Scientist: The surface this nanobody covers on its target, a DUF4259 domain-containing protein from Pedobacter, is a stretch of helices and loops rich in acidic side chains, with a few hydrophobic ones among them.

The target sequence is: MGAWGIKNFENDTAVDWLNDFQPEGNTAEIEEILDQVLAEKDFIDDEESFITLAFLELLAVKLNLTQTTMETNIAFPITRALIEKTIKATHKILFFENHSELRELWEESEEYTPWQDYQSFLIKILTDYLITAGPGKNMDEPLSPVDKNSAWLPPDWNKN

The starting binder is: QVQLQESGGGLVQPGGSLRLSCAASGSISRKHRMGWYRQTPGNQRELVATIYSRGNLKYADSLKGRFTISRENAENTVYLQMNSLKPEDTAIYYCKYTEPSLPTGSTDYWGQGTQVTVSS

A model of the two together, with the target as the first chain:
């Protein structure tokens, strides 16, 4: 086990981003970063990728689908559109062939497969949440976190 | 520490060509990207081209086809071939060297810049 973890706040870029992330009820700043990732035709730099993955994890945490040791007292509306955009950007970072600097870094580490598995786990719990929440009337309608006492909580990554 | 040595700038007539060179020396990491940015008076630096560790290329959309970035194998030197130059290409061109890192993120190094002037 190396000194650094595979989770999305276990790096300096993500921690620095979260400390500066002050949406004030507005997600335009993070959406701009997601749009840059989605629009990239050539090669995605590592910084946007770190931030995209950090936001993927933050969404799951704010919806009570997983846990973090990071302080996440940050309020913003979470919508189906936002979750789907974040998942789409994440998929591009992880799976588009020869397209991501962050993936290239992980491919050379011993933690590549665990890292990919962790990101896929986050995608799955968010996707399952969206299926359970149903289509709703509007892609932009704010969604509610899962009740922490619910029998429908997803599996814990740290438990078999 | 990384040091960058840029060269190849100068005065050229419209329609002409120039080739910029940037050599990196010092503690060069195996994983790095190098690229060119340019700056006109009163404006922020803008991307011109980047070459990534595995050889992938990125260009500013407006410059694609006229400008070509390339790398000399095993020498940590990148070139920018600039063809069909126009007066609006007049700028200071900066070499950038970036080391990405899983735990700490990217570290950037900049050259001092080289002037390109396109004028009759």
């Amino acid at each position: 086990m190396g000194a650094w973890g595979i989770k999305n706040f276990e790096n300096d870029t993500a921690v620095d981003w979260l400390n500066d992330f002050q949406p004030e009820g507005n997600t335009a700043e993070i959406e701009e970063i997601l749009d840059q990732v989605l629009a990239e035709k050539d090669f995605i730099d590592d910084e946007e990728s770190f931030i995209t993955l950090a936001f993927l994890e933050l969404l799951a945490v704010k919806l009570n689908l997983t846990q973090t040791t990071m302080e996440t007292n940050i309020a913003f509306p979470i919508t189906r559109a936002l979750i789907e955009k974040t998942i789409k950007a994440t998929h591009k970072i992880l799976f588009f062939e020869n397209h991501s600097e962050l993936r290239e870094l992980w491919e050379e580490s011993e933690e590549y497969t665990p890292w990919q598995d962790y990101q896929s786990f986050l995608i799955k719990i968010l996707t399952d949440y969206l299926i359970t929440a149903g289509p709703g009337k509007n892609m932009d309608e704010p969604l509610s976190p899962v009740d922490k006492n619910s029998a429908w909580l997803p599996p814990d990554w740290n438990k078999n | 520490q990384v040091q960058l040595q840029e060269s190849g700038g100068g005065l050229v007539q419209p329609g002409g060509s120039l080739r910029l060179s940037c050599a990196a020396s010092g503690s060069i990491s195996r994983k790095h990207r190098m690229g060119w940015y340019r700056q006109t008076p009163g404006n922020q630096r803008e991307l011109v081209a980047t070459i990534y560790s595995r050889g992938n290329l990125k260009y500013a959309d407006s410059l694609k086809g006229r400008f070509t970035i390339s790398r000399e194998n095993a020498e940590n030197t990148v070139y920018l071939q600039m063809n069909s130059l126009k007066p609006e290409d007049t700028a200071i061109y900066y070499c950038k060297y970036t080391e990405p890192s899983l735990p700490t993120g990217s570290t950037d190094y900049w050259g001092q810049g080289t002037q390109v002037t396109v004028s009759s």

Colleague: Every structure and binding outcome we discuss is computed, not measured. Numbering runs sequentially along each chain, without an antibody scheme. At the start, the binder's K31, R33, R54 and K58 pair with target carboxylates, while its L102 rests against the target's L105 and W106. Each variant is made from, and compared with, the best design so far, which we call the reference.

Scientist: What does P100K/P103Y do in CDR3?

Colleague: Computed binding goes up, and this variant becomes the reference. Binder P100 lay against target D46, E101 and L105; the lysine stays against E101 and forms a salt bridge with D46. Position 103 trades contact with target W4 and a backbone hydrogen bond to D12 for packing against S109. A positive charge plausibly suits this surface, but the pose also shifts, so neither edit gets sole credit.

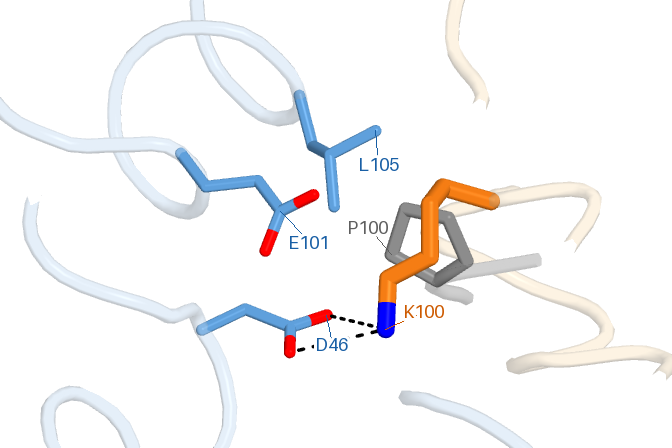
P100K with target D46, E101 and L105, showing the old side chain in gray, the new one in orange and target residues in blue. These views use one predicted model apiece and draw its polar contacts as dashes; the description keeps to bonds found in a majority of the models.

Scientist: And L57Q/Y103F, in CDR2 and CDR3?

Colleague: Predicted binding is about the same, so the reference stays. Either residue at binder position 57 only grazes target D42. The phenylalanine leaves target S109 and just brushes G2 and A3, so the tyrosine's hydroxyl seems dispensable here.

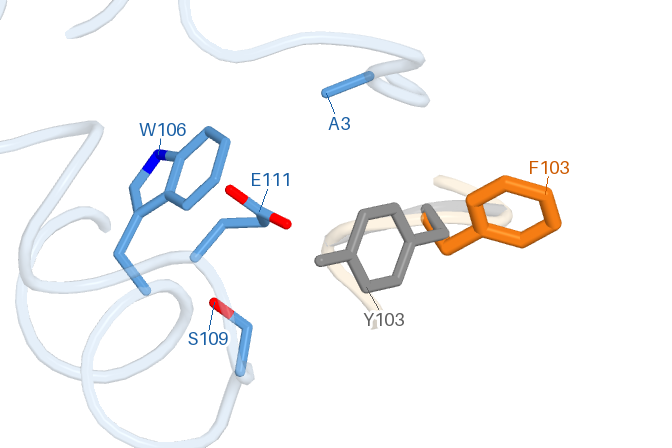
Y103F with target A3, W106, S109 and E111.

Scientist: How does N56Y/S106T fare, in the same two loops?

Colleague: It is a poorer predicted binder and is dropped. Binder Y56 still meets target F43 but lacks the asparagine's hydrogen bond to D42, while T106 remains peripheral. Nearby, binder K58 loses its salt bridge to target E40 and its hydrogen bond to the F43 backbone. The bulkier ring may disturb this polar network, though the edits are not separated.

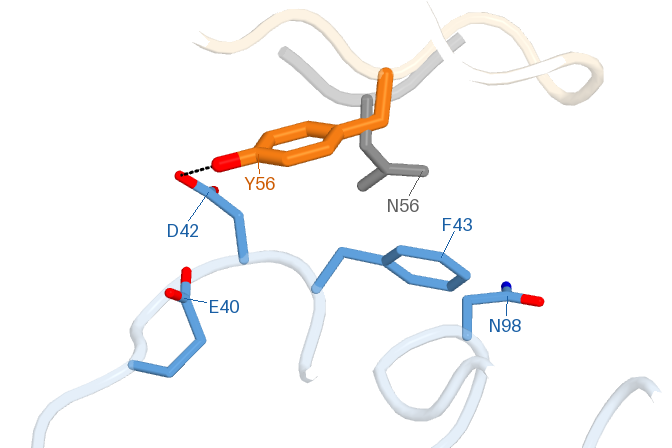
N56Y with target E40, D42, F43 and N98.

Scientist: What about R33Y, in CDR1?

Colleague: Computed binding goes down sharply, so the arginine stays. It forms salt bridges with both D46 and E101 of the target, whereas tyrosine packs against and hydrogen-bonds to E101 alone. A neutral ring is probably a poor substitute for a charge shared between carboxylates.

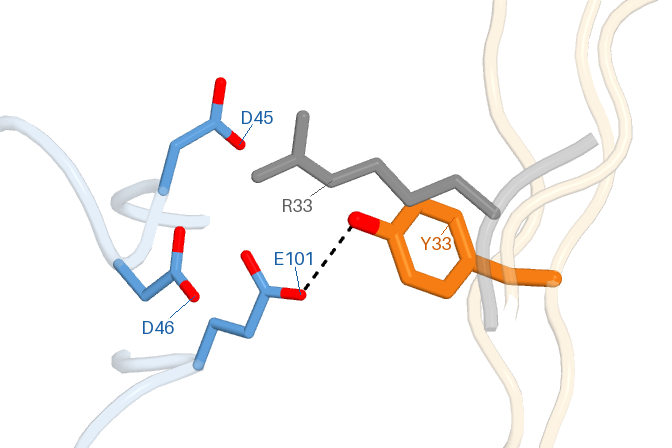
R33Y with target D45, D46 and E101.

Scientist: What happens with R30Y/Y52N, across CDR1 and CDR2?

Colleague: That variant is predicted to bind more weakly and is set aside. Binder R30 paired with target E108, but Y30 finds no lasting partner. Binder Y52 lay against target F43 and E101 and hydrogen-bonded to D45; the smaller asparagine offers just a hydrogen bond to E104. Binder R33 also loses its bridge to target D46. Either edit could be responsible.

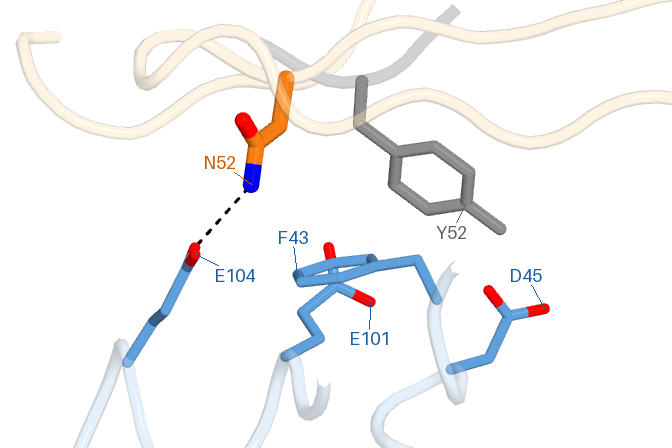
Y52N with target F43, D45, E101 and E104.

Scientist: And L102Y/T104R, in CDR3?

Colleague: It is a far poorer predicted binder, and the reference is unchanged. Binder L102 nestles against target A3, L105 and W106, with a backbone hydrogen bond to A3, while binder T104 hardly reaches the target. The variant cannot be placed reliably, so its contacts are unknown. Tyrosine may be too large for the leucine's spot, but the arginine could also be the cause.

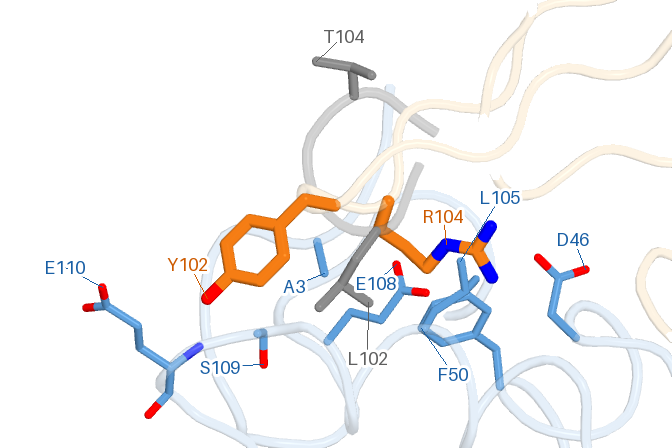
L102Y/T104R laid onto the earlier design's pose, with target A3, D46, F50, L105, E108, S109 and E110.

Scientist: What does R33M do in CDR1?

Colleague: The variant is predicted to bind much more weakly, so R33 is kept. Methionine is long and flexible but uncharged, and it makes no stable contact in place of the bridges to target D46 and E101. Binder K100 picks up a bridge to E101, evidently without compensating. Together with R33Y, this suggests that position 33 needs its charge.

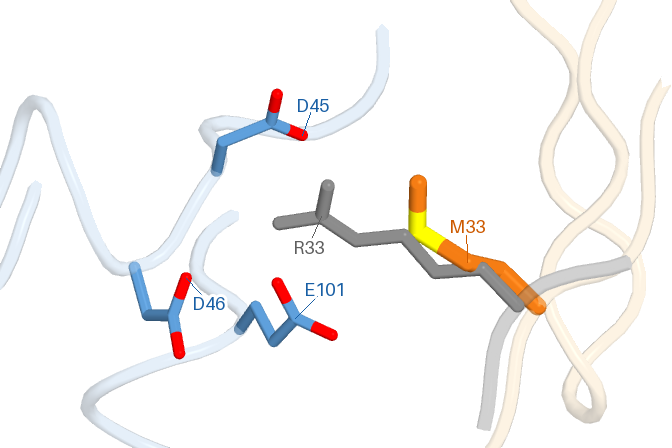
R33M with target D45, D46 and E101.

Scientist: How about L102V/Y103Q, in CDR3?

Colleague: Computed binding goes down, and neither edit is carried forward. Valine keeps the backbone hydrogen bond to target A3 and the contact with W106, but no longer packs against A3 or L105. Glutamine gives up the tyrosine's contact with target S109. Thinner packing at either position could explain the drop.

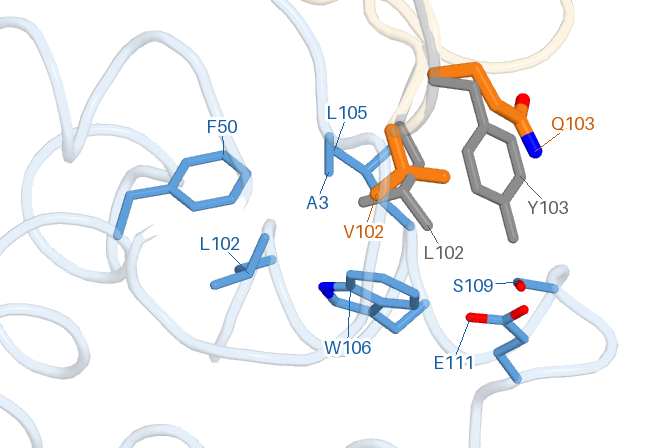
L102V/Y103Q with target A3, F50, L102, L105, W106, S109 and E111.

Scientist: And Y52R, in CDR2?

Colleague: This is a poorer predicted binder, so the tyrosine remains. Arginine still touches target F43 and gains a salt bridge to E104, but loses the D45 hydrogen bond and E101 packing. Binder R33 again loses its bridge to target D46. Even on an acidic surface, a ring seems more useful here than another charge, perhaps because it helps position R33.

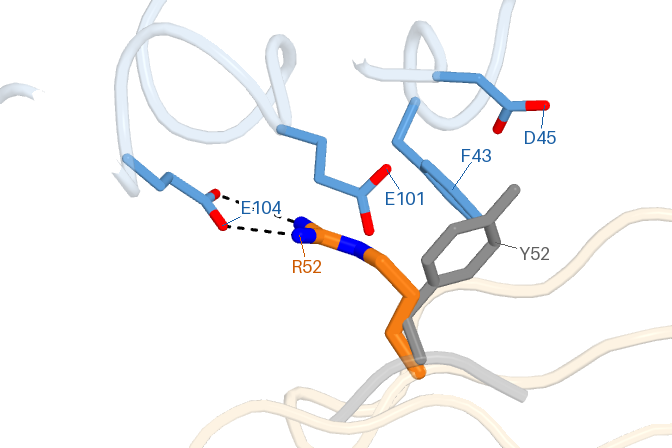
Y52R with target F43, D45, E101 and E104.

Scientist: What comes of R30S/G105A, in CDR1 and CDR3?

Colleague: It is predicted to bind more tightly and becomes the reference. Serine gives up the salt bridge to target E108, and alanine, like glycine, only skims target M1 and G2. Those contacts don't explain the gain. It may be indirect, since binder R54 leaves target N98 and pairs with E107 and E108.

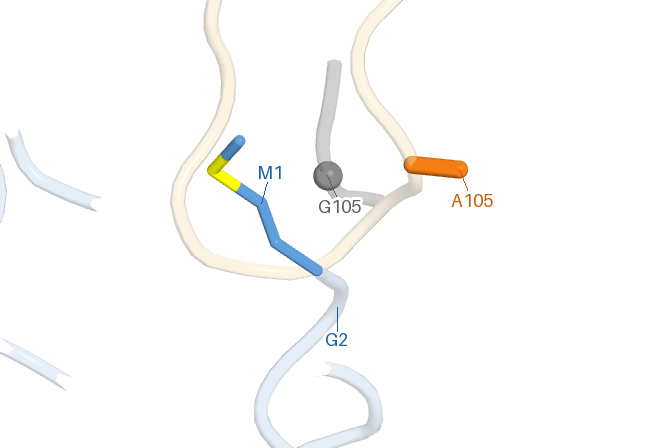
G105A with target M1 and G2.

Scientist: What about K31Y, in CDR1?

Colleague: Computed binding goes up, and the edit joins the reference. The lysine touched target L105 and formed a salt bridge with E108. Tyrosine spreads across target E101, E104, L105 and E108 and hydrogen-bonds to E104. Covering this helix face with a broad ring appears to be worth more than the lost charge pair.

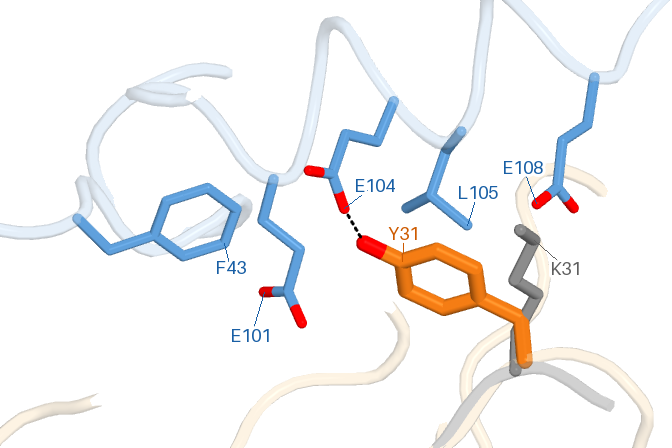
K31Y with target F43, E101, E104, L105 and E108.

Scientist: How does Y52F/T104H do, in CDR2 and CDR3?

Colleague: Computed binding holds roughly level, so the reference stands. Phenylalanine keeps the packing against target F43 and E101, although both it and binder R33 lose their hold on D45. Histidine, like threonine, scarcely meets target M1 and G2. This fits the ring mattering more than the hydroxyl at binder position 52.

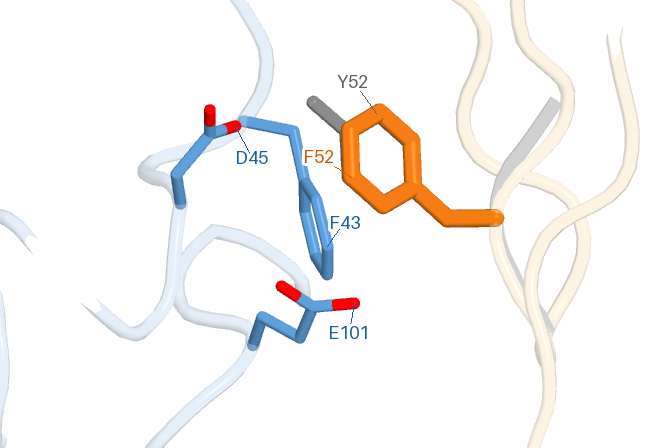
Y52F with target F43, D45 and E101.

Scientist: And S101D/L102I, in CDR3?

Colleague: That is a better predicted binder, and it becomes the reference. Binder D101, like the serine, makes only glancing contact. Isoleucine keeps the backbone bond to target A3 and the contacts with L105 and W106, while exchanging packing against A3 for F50. Binder Y103 now also leans on target W106 and hydrogen-bonds to E111. A snugger hydrophobic fit is plausible, but the aspartate may contribute too.

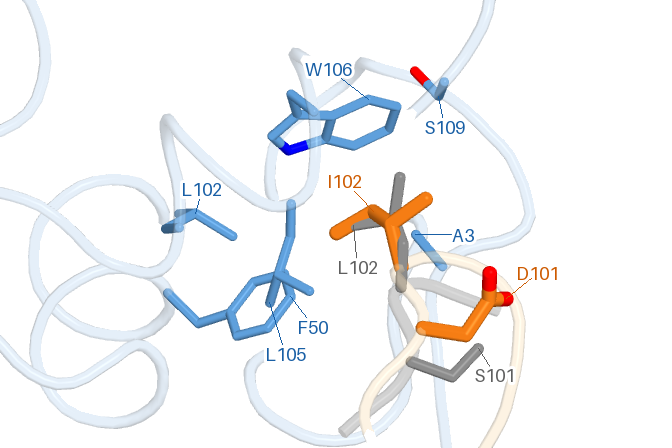
S101D/L102I with target A3, F50, L102, L105, W106 and S109.

Scientist: What does Y103P do in that loop?

Colleague: Computed binding goes down steeply, so Y103 stays. Proline, the starting residue here, touches target W106 but loses S109 and the hydrogen bond to E111. Next door, binder I102 loses its backbone bond to target A3. Besides removing the aromatic ring, proline may constrain this version of the loop unfavorably.

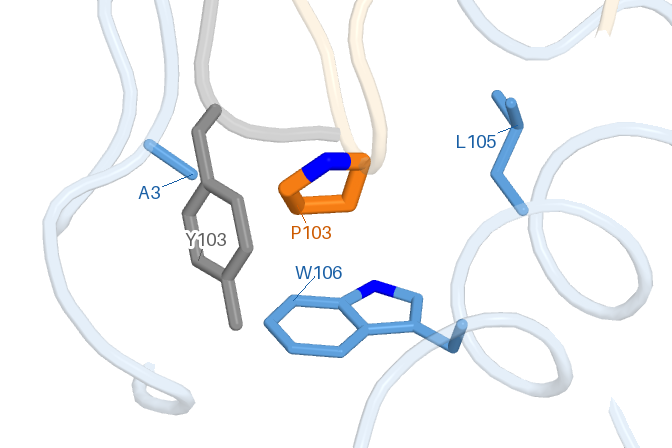
Y103P with target A3, L105 and W106, the old binder laid onto the new pose.

Scientist: What about S30P/Y103I, in CDR1 and CDR3?

Colleague: The variant is predicted to bind more weakly and is not kept. Binder position 30 goes from brushing target E108 to having no consistent contact. Isoleucine loses the tyrosine's contacts with target W106, S109 and E111, and only grazes G2 and A3. Hydrophobicity alone seems insufficient at 103, though the proline may share the blame.

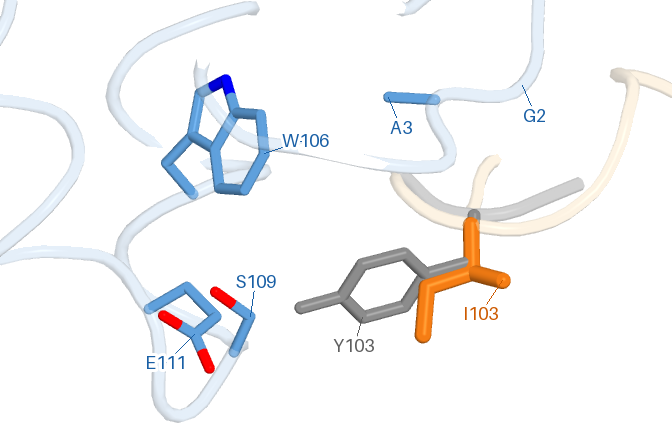
Y103I with target G2, A3, W106, S109 and E111.

Scientist: Which design comes out best overall?

Colleague: The one carrying R30S/K31Y/P100K/S101D/L102I/P103Y/G105A. It is a far better predicted binder than the start, and its interface is modelled with confidence.

Its sequence is: QVQLQESGGGLVQPGGSLRLSCAASGSISSYHRMGWYRQTPGNQRELVATIYSRGNLKYADSLKGRFTISRENAENTVYLQMNSLKPEDTAIYYCKYTEKDIYTASTDYWGQGTQVTVSS

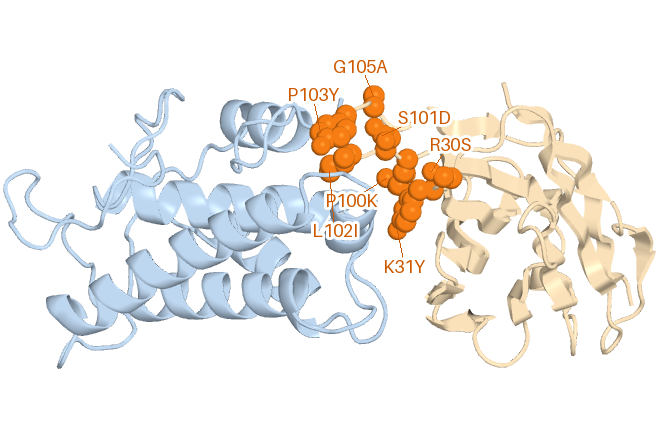
The whole final complex, with the target pale blue, the binder pale orange and side chains that differ from the start as orange spheres.

Scientist: So what does this target want from a binder?

Colleague: The predictions favor positive charge in particular places. Binder R33, bridging target D45, D46 and E101, has the clearest support. Around it, binder K100 pairs with target D46, K58 with D45, and R54 with E107 and E108, though no variant isolates their contributions.

They also favor aromatic rings at three binder positions: 31 along the target helix from E101 to E108, 52 against target F43 and E101, and 103 beside target W106 and S109. Phenylalanine appears tolerated at 52 and, in an earlier reference, at 103. Binder position 102 seems to suit isoleucine or leucine against target L105 and W106, with its backbone bonded to target A3.

The predictions argue against an uncharged residue at binder position 33, replacing the ring at 52 even with arginine, and proline at 103. Less certainly, because those edits come in pairs, they disfavor tyrosine at 56, valine or tyrosine at 102, and glutamine or isoleucine at 103.